# Reading a minibinder's interface with a Saprospira CBS domain protein

The target, a CBS domain-containing protein from Saprospira, or possibly one domain of it: MSNLSDFMNRPVSDIMTTKIKALIPTDSLEKVKELFENSNIHHIPVVRYKELVGIISHSDFEKAIHGARLHGEAQAEADNKALLAKYTVADLMTTKVVHIAPDAKIGVAAELLLINYFHALPIVSEEGDLVGIVSSHDVLKAVYKKAYPSEDI

The starting minibinder, 64 residues long: MSFNDDDDRHALRLLAAFARRQLGPDGDAIADAVDAILDRDPPESVEEAIRYFFRDLREALRRQ

A model of the two together, with the target as the first chain:
Amino acid sequence: MSNLSDFMNRPVSDIMTTKIKALIPTDSLEKVKELFENSNIHHIPVVRYKELVGIISHSDFEKAIHGARLHGEAQAEADNKALLAKYTVADLMTTKVVHIAPDAKIGVAAELLLINYFHALPIVSEEGDLVGIVSSHDVLKAVYKKAYPSEDI
Amino acid sequence: MSFNDDDDRHALRLLAAFARRQLGPDGDAIADAVDAILDRDPPESVEEAIRYFFRDLREALRRQ
Repeated sequence: MSNLSDFMNRPVSDIMTTKIKALIPTDSLEKVKELFENSNIHHIPVVRYKELVGIISHSDFEKAIHGARLHGEAQAEADNKALLAKYTVADLMTTKVVHIAPDAKIGVAAELLLINYFHALPIVSEEGDLVGIVSSHDVLKAVYKKAYPSEDI
Repeated sequence: MSFNDDDDRHALRLLAAFARRQLGPDGDAIADAVDAILDRDPPESVEEAIRYFFRDLREALRRQ
């Protein structure tokens, strides 16, 4: 029998992703497209050096390019190419980003993820450095793997 | 019922809410079943609700 409350009281650093693909504010939206297409991620943090300065969600990116499809498929491709070249990560990113420390409890992270409509929470050190990210989906997988470590998902 | 059972009930409701948000109709079914078991009066064992939660979660994650 698993003890869910003990899991939720552990530090979020136990479950966070530390191999983080990040953007910088001057990156083009073409790079954003490539990152979302080449991985199954839903959020990409934006950093300056190591400092967290923003976040881009897959849904916000999709909304930004959705307007280009108003004029048909061939015109939408031309509009998307122009949009991707014209705008940068800084133009699209969310800048007031809710984040938590690596020693914060998993339960606190989970409640924050439920309150917010985006699905990822940056983990930021005392120095302001991005040290991890946790998604709502990763919380579900982590609790399952903690309870049943011998099972493949 | 102990303090740990109350804390486990809270944790399980939180995870069920995540399933509802993340897993579409499968998540709705998981959360409804968890809530139904946890809302019984007198309360059922939280361990039974946990077992059903993980069984259904496993299937839903395999479909992702």

The site is largely helical. Binder helix 1 runs from target Leu4, Ser5 and Met8 toward Leu114 and Leu140, while binder helix 3 lies along target Val143, Tyr144, Tyr148 and Glu151. Every structure and outcome here comes from computation, with no assay behind it. Each mutant is made from, and compared with, the best design so far, called the template.

## The helices around target Leu4 and Ser5

Does L12R with F54I compromise binding?

Prediction: Yes, severely. In the template, binder Leu12 and Phe54 both rest on target Leu4, and Phe54 also meets target Val143, Tyr144, Ala147 and Tyr148. The mutant cannot be placed reliably. A charge on a hydrophobic patch, the loss of a broad ring, or both could be responsible.

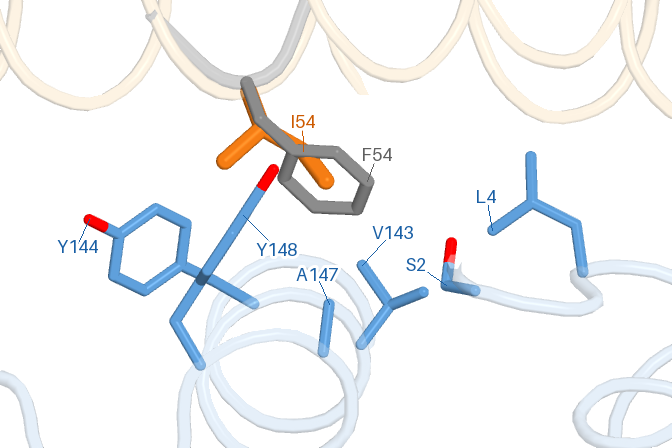
F54I, overlaid on the template's pose near target Leu4, Val143, Tyr144 and Tyr148, with the old side chain gray, the new one orange and target residues blue. Dashes in these pictures mark polar contacts in a single prediction; the description keeps to bonds found in a majority of the models.

Should D7A go into the affinity-maturation round?

Prediction: Yes; it seems to boost binding, and it joins the template. Either side chain only grazes target Ser5. Elsewhere, binder Arg62 gains a salt bridge to target Glu151, while binder Leu61 leaves target His137 and Lys141. The benefit may be indirect, perhaps from easing repulsion in an aspartate-rich stretch of helix 1.

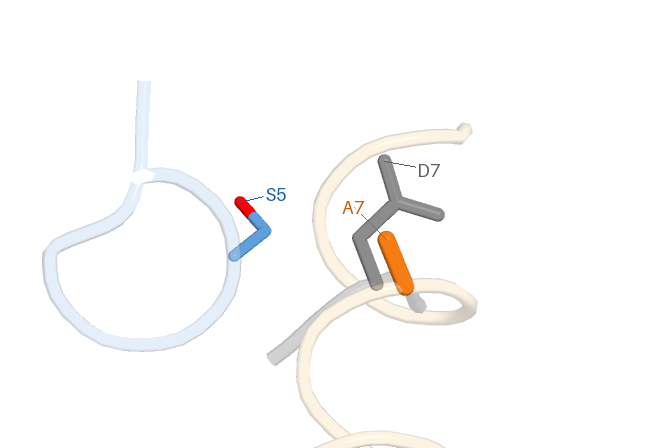
D7A beside target Ser5.

Where does the mutant carrying L12Q and L23N stand relative to the template?

Prediction: Far behind. Binder Leu12 covers target Leu4, and binder Leu23 covers target Leu140. With polar amides in both places, no dependable complex emerges. Lost hydrophobic contact is a plausible cause, though the two mutations cannot be separated.

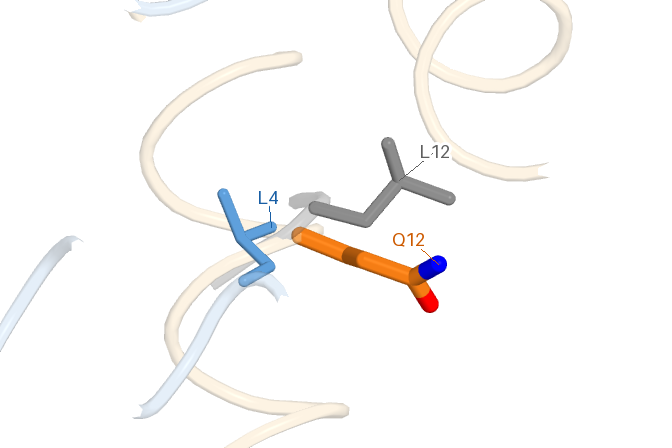
L12Q next to target Leu4.

Is binding lower or higher after N4D and F18P?

Prediction: Much lower, with no clear binding mode. Binder Asn4 only skims target Met1, whereas binder Phe18 nestles among target Ala110, Leu113, Leu114, Ser136, Val139 and Leu140. Proline removes that ring and cannot donate a helical hydrogen bond, making it the likelier, though unproven, culprit.

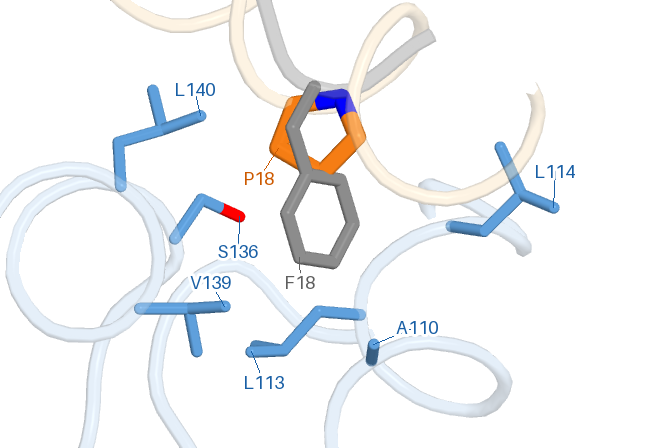
F18P among target Ala110, Leu113, Leu114, Val139 and Leu140.

Is the D8W mutant a stronger binder than the template?

Prediction: No, far weaker. Binder Asp8 hydrogen-bonds to target Ser2 and Ser5, including the Ser5 backbone. With tryptophan, the binder's placement becomes uncertain. A bulky indole probably suits this polar spot poorly because it cannot accept hydrogen bonds as a carboxylate does.

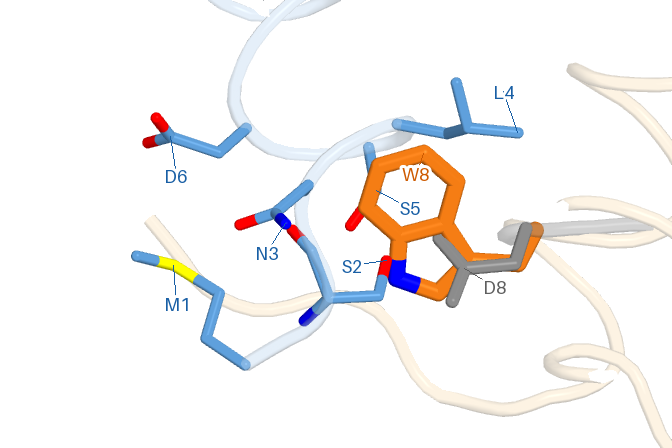
D8W, overlaid on the template's pose beside target Met1 through Asp6.

Is binding enhanced by D8E together with L61N?

Prediction: Yes, enhanced, and both enter the template. Binder Glu8 gives up target Ser2 but keeps the bonds to Ser5, adds one to the Leu4 backbone and lies against Asn3 and Leu4. Binder Asn61 retains leucine's contacts with target Tyr144 and Ile153 while adding hydrogen bonds to Tyr144 and the Asp152 backbone.

Elsewhere, binder Gln22 bonds to target Ser136, the binder's Phe54 backbone bonds to target Tyr148, and binder Leu57 reaches target Ile153. A longer carboxylate and a new amide could each help, so neither gets sole credit.

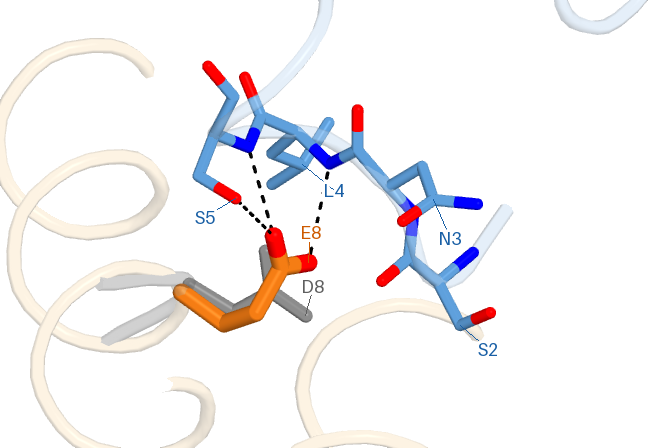
D8E with target Ser2, Asn3, Leu4 and Ser5.

Do A11D and L15H together compromise binding?

Prediction: Yes, greatly. Binder Ala11 and Leu15 sit against target Leu4 and Met8, with Leu15 extending to target Val143. The mutant finds no convincing position, possibly because burying a carboxylate and an imidazole strips away their water without supplying polar partners.

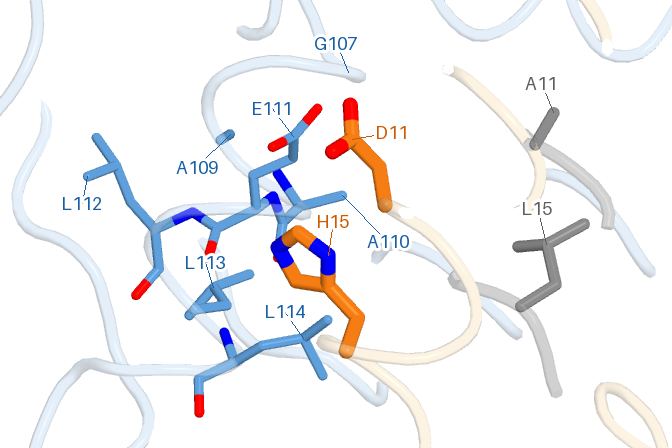
A11D and L15H, overlaid on the template's pose, with target Gly107, Ala110, Glu111 and Leu114.

Does A7S belong in the affinity-maturation round?

Prediction: It is optional; binding seems unaffected, and Ala7 stays. Serine, like alanine, hardly meets target Ser5. Their equivalence suggests that the earlier gain comes from removing aspartate more than from anything particular to alanine.

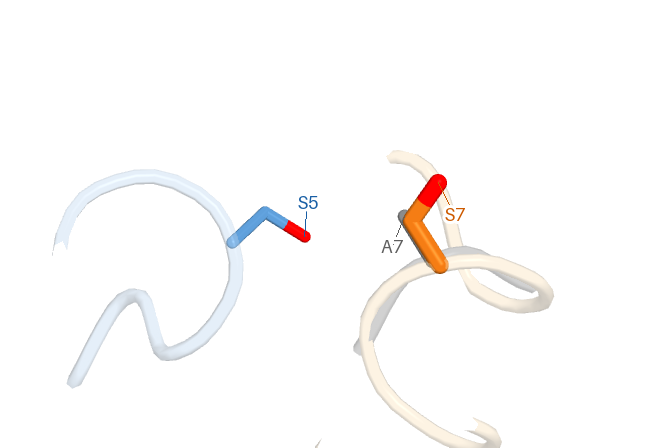
A7S near target Ser5.

## The target's Tyr144 and Tyr148

Where does the R55F and R58W mutant stand against the template?

Prediction: A long way behind, with its docking unresolved. Binder Arg55 merely brushes target Tyr148, but binder Arg58 lies along target Tyr144 and Tyr148 and forms a salt bridge with Glu151. Aromatic replacements cannot supply that charge pairing, and their bulk may also interfere.

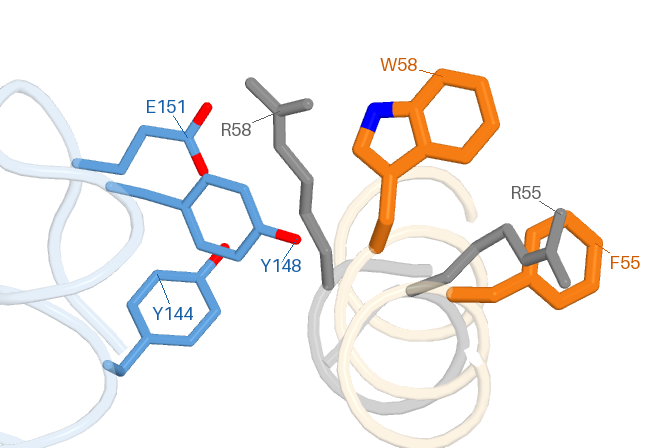
R55F and R58W, overlaid on the template's pose by target Tyr144, Tyr148 and Glu151.

## The surface beneath helix 1

Does F18L leave binding lower or higher?

Prediction: Higher, and Leu18 is carried forward. It keeps phenylalanine's contacts with target Leu114, Ser136, Val139 and Leu140, but loses Ala110 and Leu113. Binder Ala19 now meets target Leu140, and binder Arg21 bonds to the target's Phe118 backbone, although binder Gln22 loses its bond to target Ser136. A smaller hydrophobic residue that favors helices may let its neighbors settle more closely.

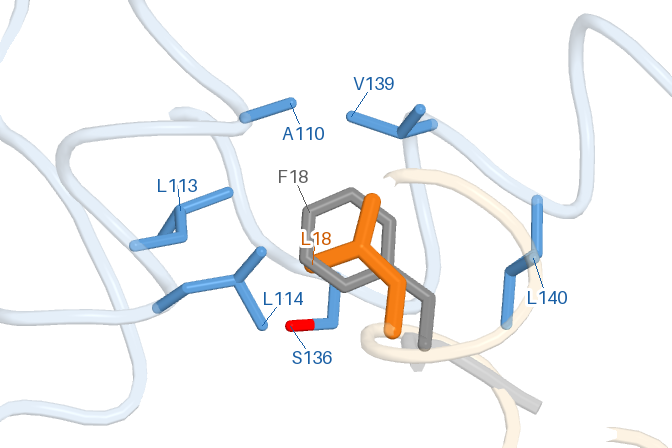
F18L surrounded by target Ala110, Leu113, Leu114, Ser136, Val139 and Leu140.

Does L15W make a stronger binder than the template?

Prediction: No, a much weaker one. Binder Leu15 fits between target Leu4, Met8 and Val143, and tryptophan yields no trustworthy arrangement. Both residues are hydrophobic, so the likely problem is fitting a large, rigid ring into leucine's space.

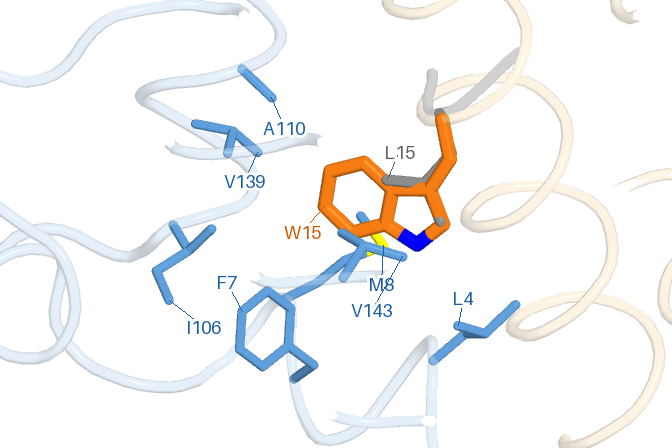
L15W amid target Leu4, Phe7, Met8, Val139 and Val143.

Is binding enhanced by L14A?

Prediction: No, sharply diminished. Binder Leu14 presses against target Met8 and Glu111, which alanine scarcely reaches. Binder Ala11 also loses target Met8, binder Leu57 loses target Ile153, and binder Asn61 loses its hydrogen bond to target Tyr144. Leucine's bulk may therefore help seat both helices.

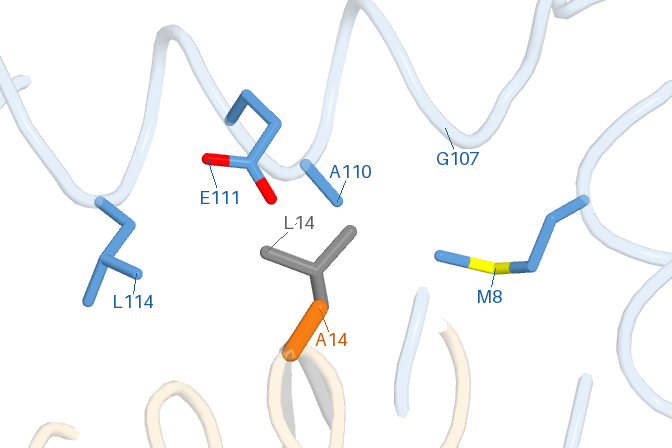
L14A facing target Met8, Glu111 and Leu114.

Does R21K compromise binding?

Prediction: No, binding is intact, though the template keeps Arg21. Arginine hydrogen-bonds to the backbone of target Leu113 and Phe118, while lysine instead leans on target His119. Either those bonds add little, perhaps because water competes for them, or the new contact compensates.

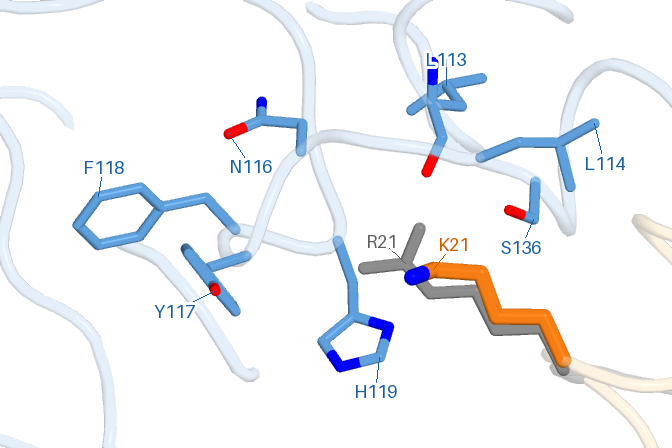
R21K near target Leu113, Phe118 and His119.

Should N4Y and L15A go forward into affinity maturation?

Prediction: No; they seem to undermine binding badly, leaving no credible complex. Binder Asn4 has only a glancing contact with target Ser5. Suspicion falls more on binder position 15, where alanine would leave a gap against target Leu4, Met8 and Val143, but this pair does not isolate it.

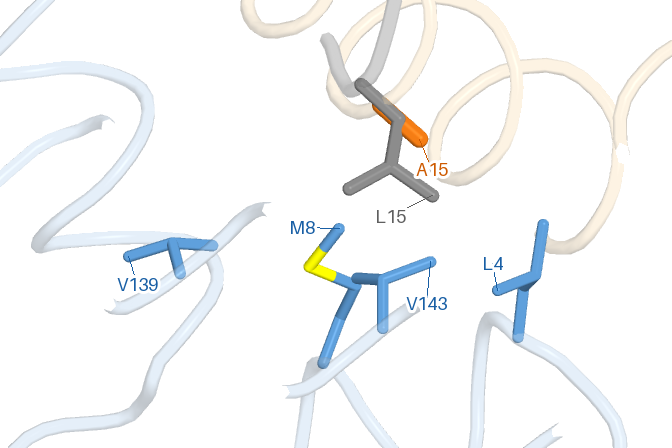
L15A opposite target Leu4, Met8, Val139 and Val143.

Where does A17G stand relative to the template?

Prediction: Level with it, so Ala17 remains. Glycine nearly loses alanine's contact with target Leu114. Meanwhile binder Arg21 picks up that leucine and trades its bond to the target's Phe118 backbone for one to His119, which may offset the missing methyl group.

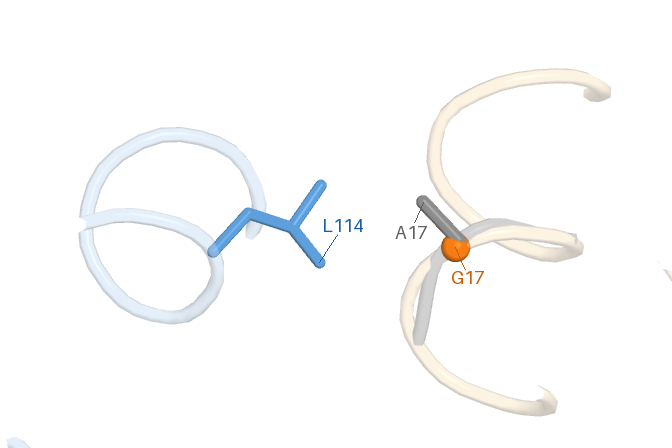
A17G beside target Leu114.

## Both helices along target Val143 to Ile153

Is binding lower or higher after L57K and R58M?

Prediction: Far lower, and the binder has no well-defined placement. In the template, binder Leu57 touches target Tyr144 and Ile153, while binder Arg58 spans target Tyr144, Tyr148 and Glu151. The pair moves a positive charge from a position with an acidic partner to one facing hydrophobic groups, which could hurt at both.

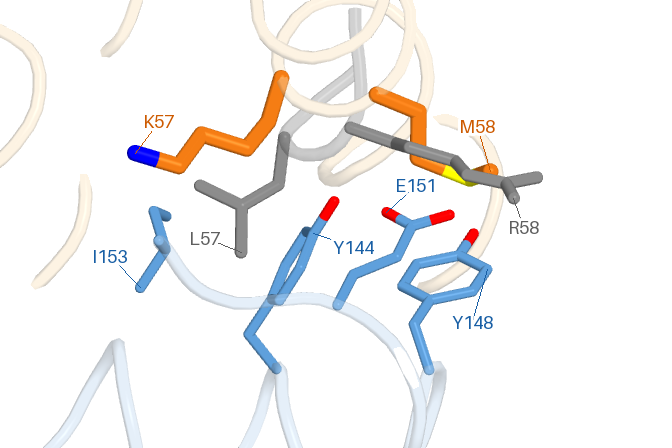
L57K and R58M, overlaid on the template's pose near target Tyr144, Tyr148, Glu151 and Ile153.

Is the L15I mutant a stronger binder?

Prediction: No, far weaker. Isoleucine still meets target Leu4, Met8 and Val143, while binder Arg21 gains target Leu114 and loses its bond to the Phe118 backbone. These contacts do not explain so large a drop. Isoleucine branches nearer the backbone and may fit less well, consistent with every substitution tried here faring poorly.

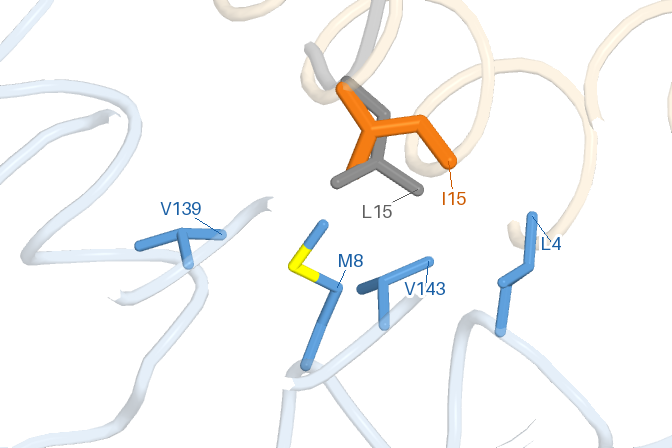
L15I among target Leu4, Met8, Val139 and Val143.

Is binding enhanced by R21A with F54I?

Prediction: No, diminished. Binder Ala21 lacks arginine's bonds to the target backbone and only brushes target Leu114. Binder Ile54 gains target Tyr144 but loses Leu4 and the hydrogen bond to Tyr148. Either mutation could account for the decline. The milder result hints that L12R contributes to the earlier collapse with F54I, although the templates differ.

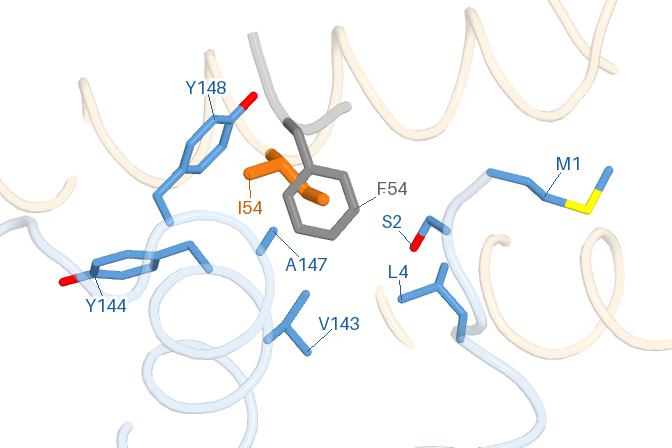
F54I with target Leu4, Val143, Tyr144, Ala147 and Tyr148.

Does R58M alone compromise binding?

Prediction: Yes, binding is compromised. Binder Met58 preserves the packing against target Tyr144 and Tyr148 but loses the salt bridge to Glu151, and binder Leu57 slips off target Ile153. The charge therefore appears useful. Since the same template fares much worse when L57K accompanies R58M, the lysine evidently adds its own penalty.

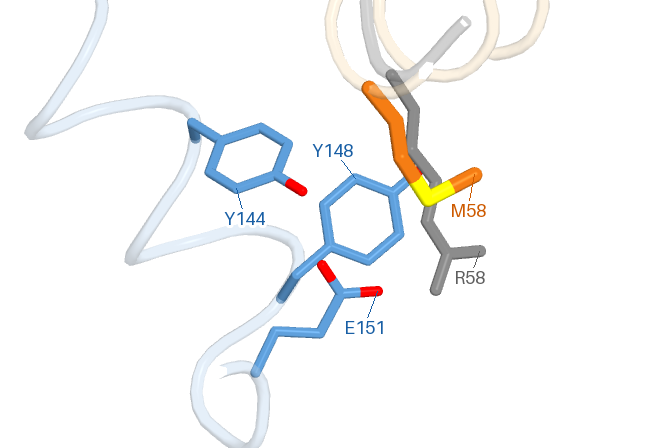
R58M beside target Tyr144, Tyr148 and Glu151.

## The whole interface

The best design carries D7A, D8E, F18L and L61N. Its interface is confidently modelled, and it is predicted to bind far better than the starting design.

Its sequence: MSFNDDAERHALRLLAALARRQLGPDGDAIADAVDAILDRDPPESVEEAIRYFFRDLREANRRQ

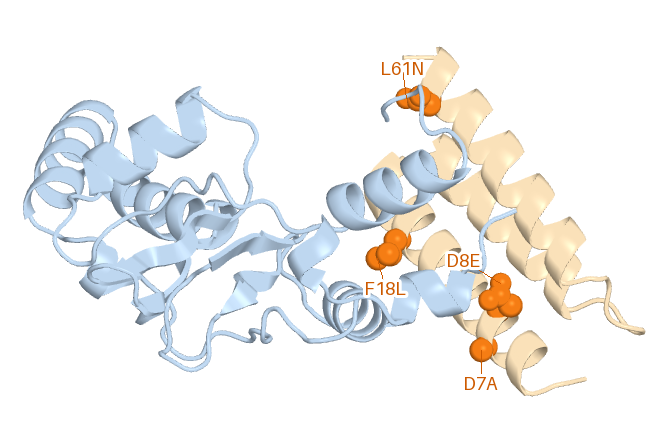
The final complex, with the target pale blue, the binder pale orange and side chains that differ from the start as orange spheres.

What does this target want from a binder? The predictions favor a closely fitted hydrophobic face on helix 1. That means binder Leu15 against target Leu4, Met8 and Val143, binder Leu14 against target Met8 and Glu111, and leucine over phenylalanine at binder position 18. They also favor keeping binder Ala11, Leu12, Phe54 and Leu57, though that evidence comes from paired mutations.

Around this core, the predictions favor polar groups with specific partners, notably binder Arg58 opposite target Glu151. Binder Glu8, by target Leu4 and Ser5, and binder Asn61, by target Tyr144 and Asp152, are supported as a pair. There is some freedom elsewhere in the binder: alanine or serine at 7, alanine or glycine at 17, and arginine or lysine at 21.

The predictions argue against aspartate at binder position 7, tryptophan at 8, trimming Leu14 and removing Arg58's charge. Paired mutations also caution against proline within helix 1 and polar or charged residues on the hydrophobic face. At binder position 15, even exchanging leucine for its isomer is predicted to be very costly.